A phenylalanine on a loop, just beyond a helix studded with arginines, was the most distinctive residue of this site on pectinesterase inhibitor 11 from Arabidopsis thaliana. Facing it was a helical minibinder of 68 residues. All structures and effects on binding were computed, and none was measured.

Target sequence: SSSAPRAAITSKRAINFIQASCKATTYPTVCVNSLTGYANSIQTSPRRLAETALNVTVTQAQSTKVFVWRLGRFTSLKKREIQAVKDCIEEIHDAVDRLTMSIHEVKMCGSAKGRDQFWFHMSNAQTWTSAALTNANTCSDGFAGRVMDGRVKNSVRARILNLGRGTSNALALINAFAKKY

Starting binder: MKKKSEQEKLLKEDAKEFLAIFKYLAKKGKGKAKALYEDLKKFIRRVFPPDLVEKLIKRAEEIYKKIQ

Here is the predicted structure of the unmutated complex.
Amino acid sequence: SSSAPRAAITSKRAINFIQASCKATTYPTVCVNSLTGYANSIQTSPRRLAETALNVTVTQAQSTKVFVWRLGRFTSLKKREIQAVKDCIEEIHDAVDRLTMSIHEVKMCGSAKGRDQFWFHMSNAQTWTSAALTNANTCSDGFAGRVMDGRVKNSVRARILNLGRGTSNALALINAFAKKY
Amino acid sequence: MKKKSEQEKLLKEDAKEFLAIFKYLAKKGKGKAKALYEDLKKFIRRVFPPDLVEKLIKRAEEIYKKIQ
Repeated sequence: SSSAPRAAITSKRAINFIQASCKATTYPTVCVNSLTGYANSIQTSPRRLAETALNVTVTQAQSTKVFVWRLGRFTSLKKREIQAVKDCIEEIHDAVDRLTMSIHEVKMCGSAKGRDQFWFHMSNAQTWTSAALTNANTCSDGFAGRVMDGRVKNSVRARILNLGRGTSNALALINAFAKKY
Repeated sequence: MKKKSEQEKLLKEDAKEFLAIFKYLAKKGKGKAKALYEDLKKFIRRVFPPDLVEKLIKRAEEIYKKIQ
């Protein structure tokens, strides 16, 4: 324990903090699995935890955006599938932008001078993250109905489910950060 | 370093899913399987990184031959 005491001790405290914080989220196992790899950069900071959760979610959103973009270029899909994919590309593009703006707002909470500045940035972070969750749901709804049933729908919805869970967890962690103000 | 490895993993999972979509569509449209296969090869060359293209085309060919 003494040969690498700070890194090992810091990681243990940070992992315990992540596990405890993730209990407040709707998808605690997803939360823990996605965040424990960043324990050293998070430490025990609620702000850095929320910021990291948003960054992980942006990576998920960007990957989903690339997937649906590629899918939209595969011209052998049904016409209604192509249209749903095109709509989803726009929705996920908006989600990436909103999550990115939320990351900025969470950072600004850390340097806020006074209650008014803090809550201005916090309210924006909450709003943009919630809006990104709506974008994910709208993409998924574009494949609704049995006429859309098939592998394409399943592939998109599986990825959107993961993105939605990440976004939901990030919002819960933002709210937990806000409660500690 | 971690982000590049995670992006690589996600890309490979997506590539596998496109092959699965191809298999599904080719089975449903048996009379169109050759045209779909030729379209898939052009698609793979167009949208995937060069270091994956040959491997993906080989896998697509294996799937197509099995459907025949």

The binder's first helix laid F18 against the target's F67, R70 and L71, while its second reached the loop phenylalanine, F74. Each mutant was built on and compared with the template, meaning the best design so far.

The first mutant, P50D+E54D, altered two residues in the binder's third helix, neither in steady contact with the target. Predicted binding was essentially unchanged, and the template stayed. The aspartates found no lasting partners either, which probably explained the indifference.

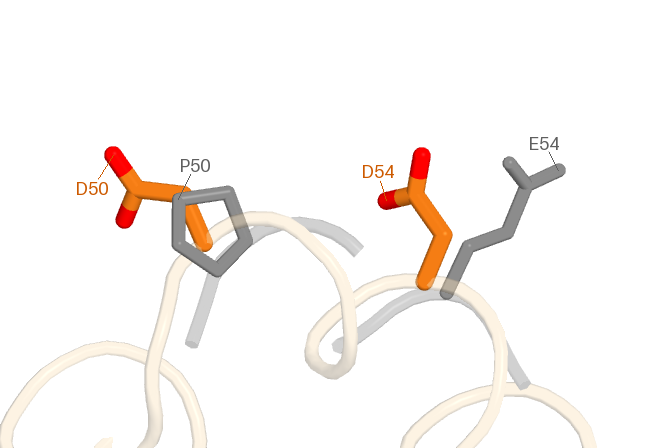
P50D+E54D is shown with old side chains in gray and new in orange; target residues, blue elsewhere, lie too far away to appear. These views use one predicted model apiece and draw its polar contacts as dashes; the text counts only contacts that most of the models share.

F18I+F43L replaced two aromatic rings: F18, and the second helix's F43, which rested on the target's R70, R73 and F74. The modelled interaction got weaker, so both swaps were dropped. I18 retained the old partners and added the target's F74, whereas L43 lost R70. The smaller side chains may have covered this surface less fully.

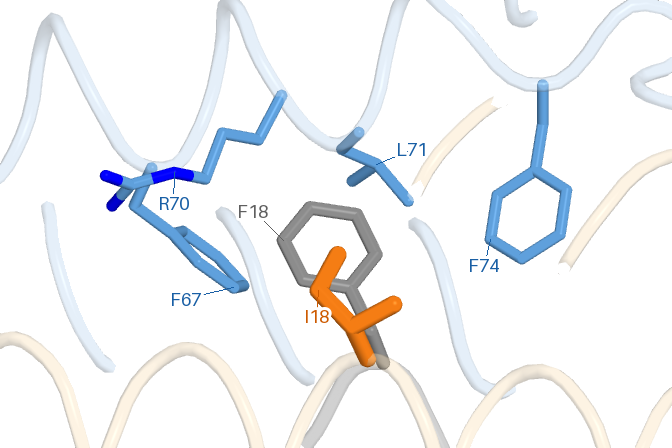
F18I is shown among the target's F67, R70, L71 and F74.

F18I alone removed only the ring lying on the target's F67, R70 and L71. Predicted binding was far weaker, and the binder could not be placed with confidence. A branched isoleucine was probably a poor substitute for a broad, flat ring, though the contacts did not explain why it had fared less badly alongside F43L.

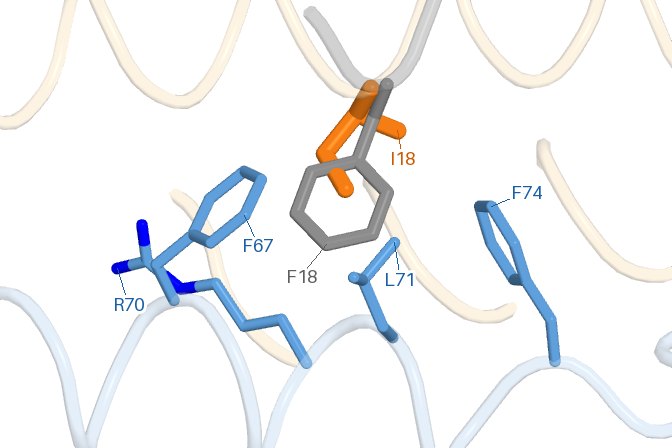
The single swap F18I appears with the target's F67, R70, L71 and F74.

E17D+V47A shortened a side chain on each contacting helix. E17 had touched the target's F67, S155 and R159 and formed a salt bridge with R151; V47 had lain against W69, R70 and R73. This mutant was a poorer predicted binder and was set aside. D17 bridged to both R151 and R159, but A47 held only R70, and the binder's F43 slipped off R73 and F74. Looser packing along the second helix was a plausible cause.

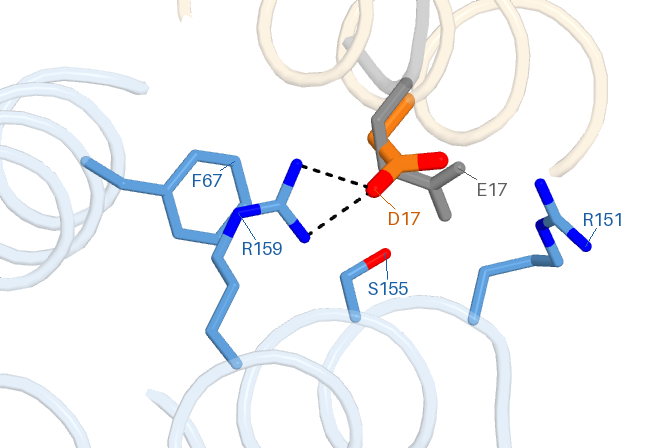
E17D is drawn beside the target's F67, R151, S155 and R159.

A20G+F43L+V47A trimmed A20, which grazed the target's R151, and two residues covering its R70 and R73. The combination was predicted to weaken binding and was not kept. G20 made a backbone hydrogen bond with R151, but L43 lost R70 and A47 lost R73. Reduced bulk on the second helix again seemed costly, although no swap was isolated.

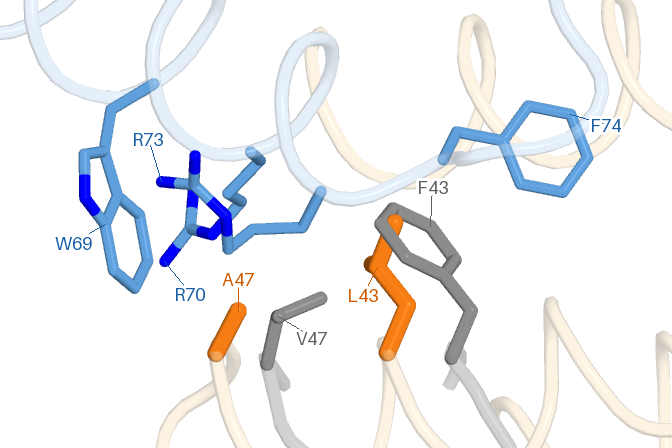
F43L+V47A is shown facing the target's W69, R70, R73 and F74.

E8L+F18I combined a swap at E8, which had no regular partner, with removal of the ring over the target's F67 and L71. The modelled interaction became much weaker, with no reliable binding arrangement. F18I had done the same alone, so little could be learned about L8.

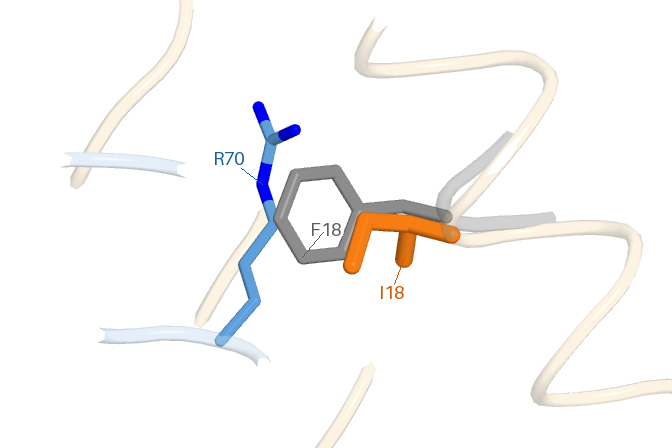
F18I appears near the target's R70, with the old binder laid onto the new pose.

In F18I+A20G, the same ring went together with the methyl group beside the target's R151. The result was a far poorer predicted binder whose position was uncertain. Glycine can loosen a helix, but losing the ring was probably explanation enough.

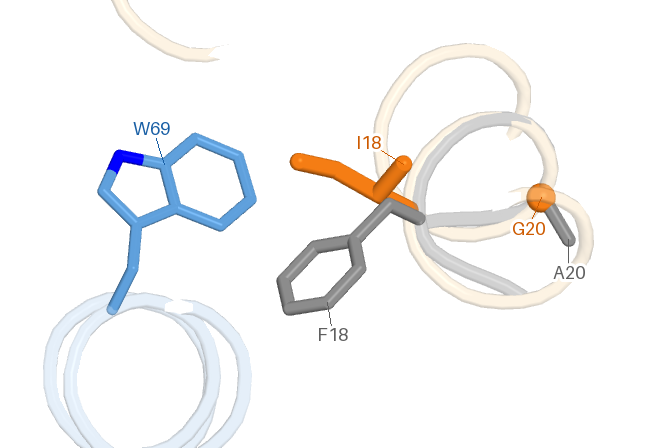
F18I+A20G is drawn with the target's W69, the old binder superimposed on the new pose.

E13K+F18I coupled the ring's removal to a charge reversal at E13, which brushed the target's R159. Predicted binding was again far weaker, and no convincing complex emerged. Lysine might have been repelled by R159, but its effect could not be separated from that of F18I. The starting design remained the template.

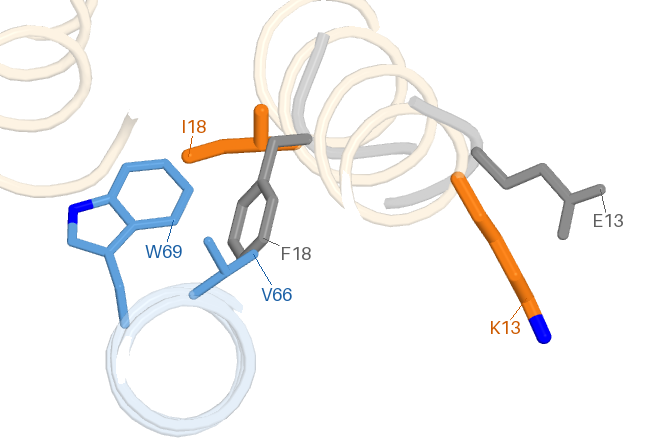
E13K+F18I is shown with the target's V66 and W69, the old binder overlaid on the new pose.

K30P+L40M+K42R changed three residues of the second helix, of which only L40 steadily touched the target, at F74. Predicted binding was far stronger, and this mutant became the template. M40 stayed on F74 and the binder's L25 joined it, while P30 and R42 had no steady partners. Flexible methionine may have fitted the ring better, or proline may have steadied the start of the helix, but the contacts hardly accounted for so large a gain.

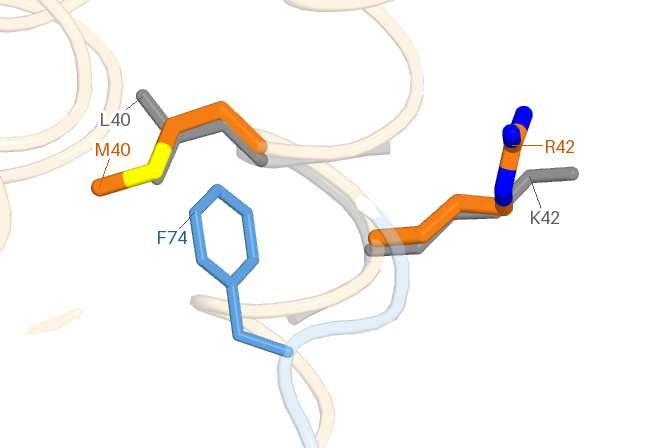
L40M+K42R is shown beside the target's F74.

R46E reversed a charge on the second helix. R46 had leaned on the target's R73 and hydrogen-bonded to its backbone, bringing two positive charges together. The swap was predicted to strengthen binding slightly and was carried forward. E46 formed a salt bridge with R73, and the binder's R42 took over the backbone hydrogen bond. Turning repulsion into attraction was the likely benefit.

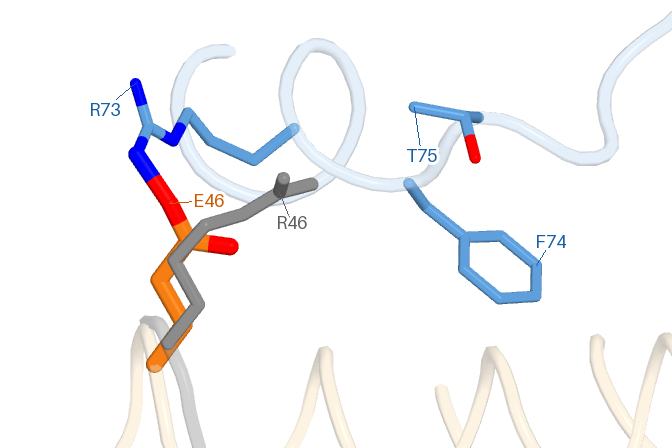
R46E appears with the target's R73, F74 and T75.

L11A+E17D shortened L11, only marginally in touch with the target's R70, and E17, which spanned its F67, R151, S155 and R159. The mutant was a better predicted binder and replaced the template. A11 remained marginal, while D17 kept the hydrogen bond to S155 and paired with R159 instead of R151. The binder's D14 gained a salt bridge to R70, and its F18 and I21 reached F74. The first helix may have settled more snugly, though neither swap could be credited alone, and E17D had earlier accompanied a loss when paired with V47A.

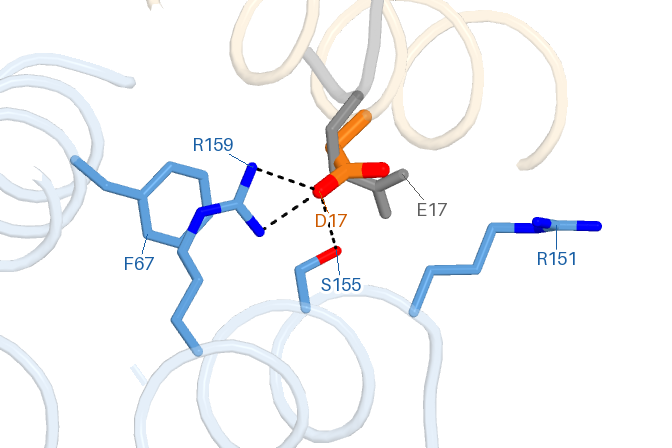
E17D is shown among the target's F67, R151, S155 and R159.

F18I+A20G was then made on this template, where F18 touched the target's F67, R70, L71 and F74, and A20 skimmed R151. The modelled interaction got weaker, and the pair was discarded. I18 held only F67 and G20 gained nothing, again suggesting that isoleucine could not stand in for the ring.

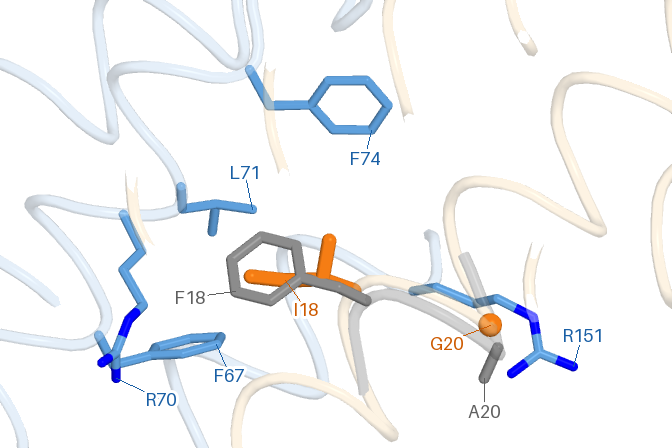
F18I+A20G appears with the target's F67, R70, L71, F74 and R151.

D17E+F18I lengthened the aspartate that engaged the target's S155 and R159 and replaced the neighbouring ring. Predicted binding was weaker, leaving the template unchanged. E17 returned to R151, I18 touched only F67, and the binder's I21 left F74. The shrunken hydrophobic contact, shared with the previous mutant, was the likeliest cause.

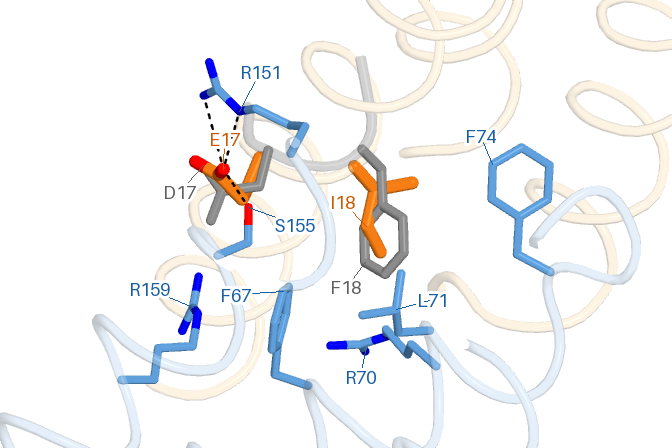
D17E+F18I is drawn with target residues including F67, F74, R151 and S155.

F43A removed the ring lying across the target's R70, R73 and F74. This single swap produced a far poorer predicted binder and was rejected. A43 reached only F74, and the disturbance spread: the binder's D17 lost S155, and its F18 lost F67. Arginine offers a long stem and a flat head for an aromatic ring to rest on, and that packing probably helped seat the whole binder.

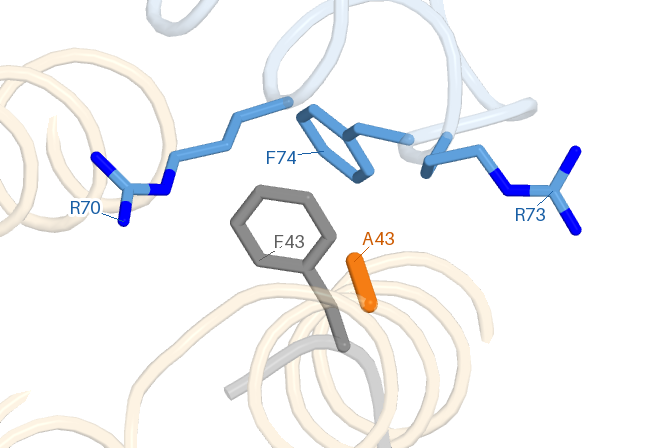
F43A is shown against the target's R70, R73 and F74.

A20G+Y24D changed two residues a helical turn apart, with A20 scarcely reaching the target's R151 and Y24 resting on it. The modelled interaction grew slightly stronger, and both swaps entered the template. G20 made a backbone hydrogen bond with R151, D24 formed a salt bridge to it, and the binder's L25 regained F74. Removing the methyl group may have let the arginine approach the new carboxylate, a partner absent from the earlier glycine mutants.

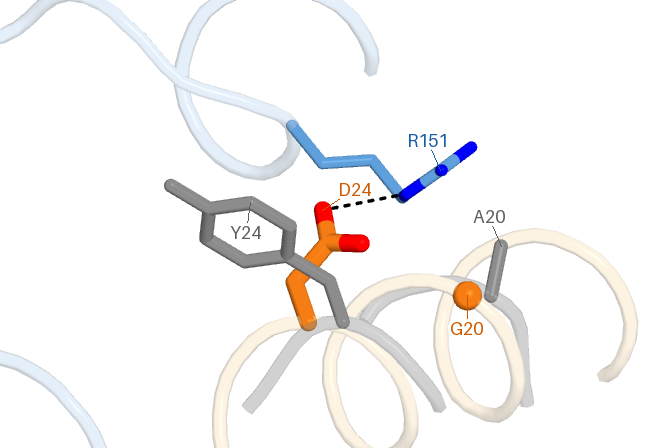
A20G+Y24D appears beside the target's R151.

G20E+R42Q replaced the glycine bonded to the target's R151 and an arginine at the fringe of its R73 and T75. Predicted binding was much weaker, so neither was retained. E20 lay against R151 and paired with its charge, the binder's D24 lost that salt bridge, and Q42 had no steady partner. The binder's I21 also left F74. Glutamate may have crowded the site, although a cost from R42Q could not be excluded.

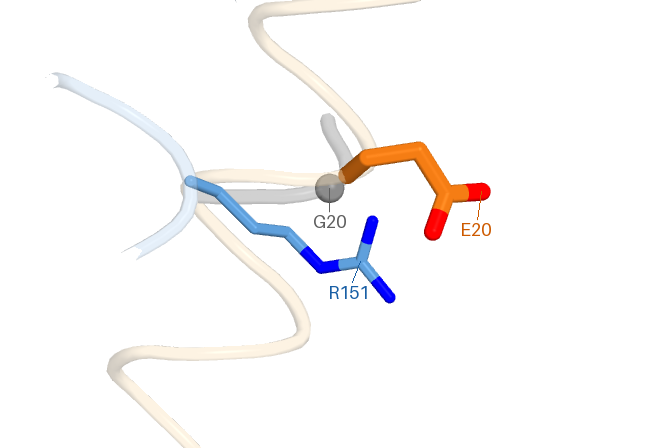
G20E is drawn with the target's R151.

E13W+L25D+R42Q altered E13, at the edge of the target's R159; L25, which sat on its F74 and S76; and R42, near its R73 and T75. The trio was predicted to weaken binding greatly and was dropped. No trustworthy placement remained to inspect, but putting a charge against F74 was a plausible fault, since a carboxylate is costly to remove from water.

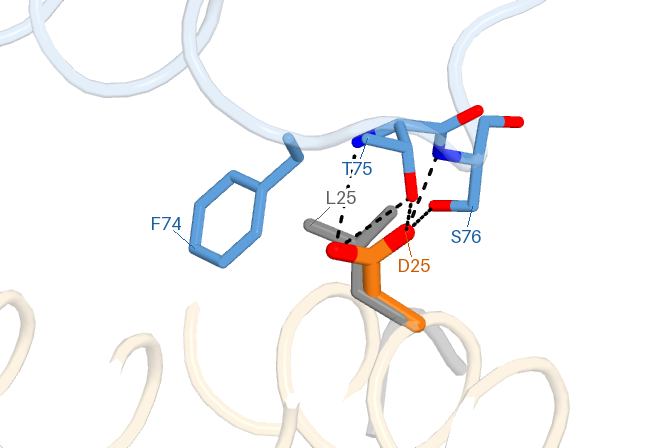
L25D is shown with the target's F74, T75 and S76, the old binder laid onto the new pose.

L10I+K12Y lay early in the first helix, where L10 touched the target's S63 and K12 had no consistent partner. Predicted binding was about the same, and the template stood. I10 still met S63 and Y12 stayed free, suggesting a tolerant edge. The binder's L25 and M40 lost contact with F74 without evident cost.

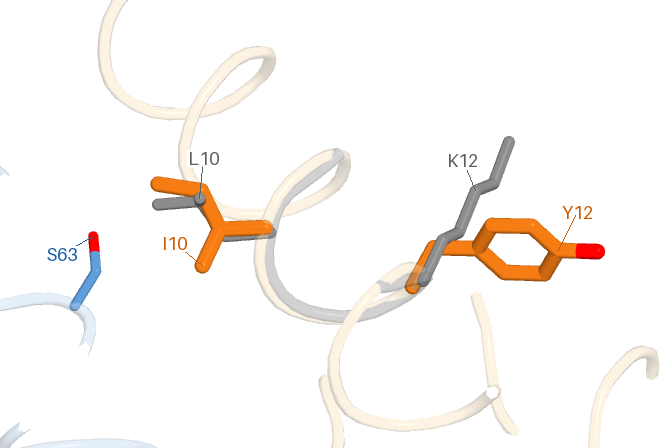
L10I+K12Y appears near the target's S63.

E13Q+D17Y+P49I replaced E13, lightly touching the target's R159; D17, engaged with its S155 and R159; and the loop residue P49, just within reach of its R70. The modelled interaction got far weaker, the binder's position became uncertain, and the swaps were discarded. Losing two acids near R159 while adding a bulky ring was a likely reason, though removing proline could also have altered the loop.

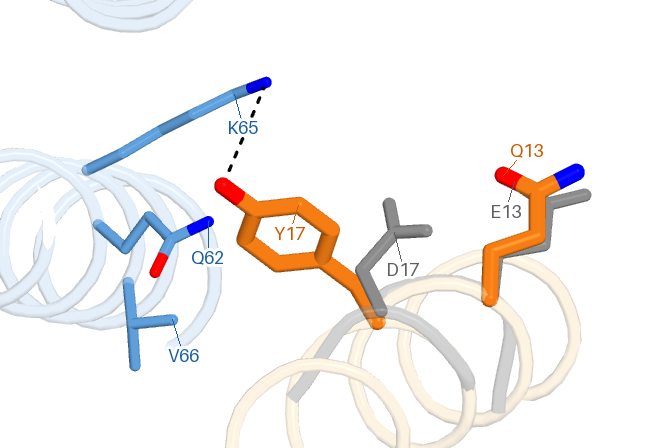
E13Q+D17Y is drawn with the target's Q62, K65 and V66, the old binder overlaid on the new pose.

The best design overall carried L11A+E17D+A20G+Y24D+K30P+L40M+K42R+R46E and was a far better predicted binder than the start.

Final binder: MKKKSEQEKLAKEDAKDFLGIFKDLAKKGPGKAKALYEDMKRFIREVFPPDLVEKLIKRAEEIYKKIQ

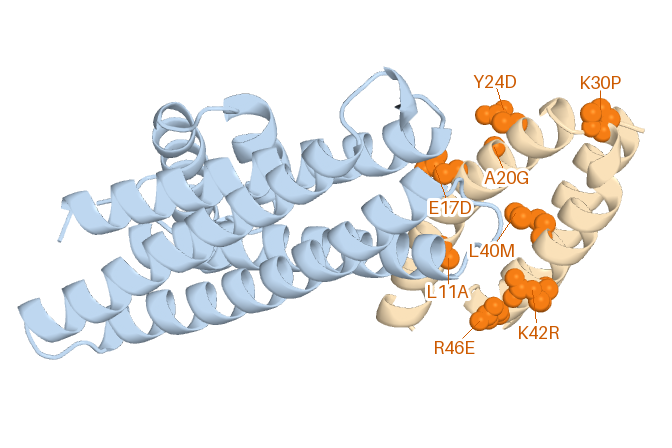
The whole final complex is shown with the target pale blue, the binder pale orange and side chains that differ from the start as orange spheres.

The predictions favored a hydrophobic centre bordered by acids. Phenylalanines at binder positions 18 and 43 had the clearest support, together covering the target's F67, R70, L71, R73 and F74. The binder's I21, L25 and M40 surrounded F74, and its V47 lay on W69, R70 and R73. Around that centre, binder carboxylates met target arginines: D14 with R70 and R159, D17 with R159, E46 with R73, and D24 with R151, next to a small residue at position 20. Among those acids only E46 was tested alone, and the large gain from K30P+L40M+K42R belonged to the group.

The predictions disfavored shrinking either central ring and, more mildly, a positive charge at binder position 46. With less certainty, because the swaps came in combinations, they also argued against alanine at 47, glutamate at 20, tyrosine at 17, aspartate at 25 and glutamine at 42.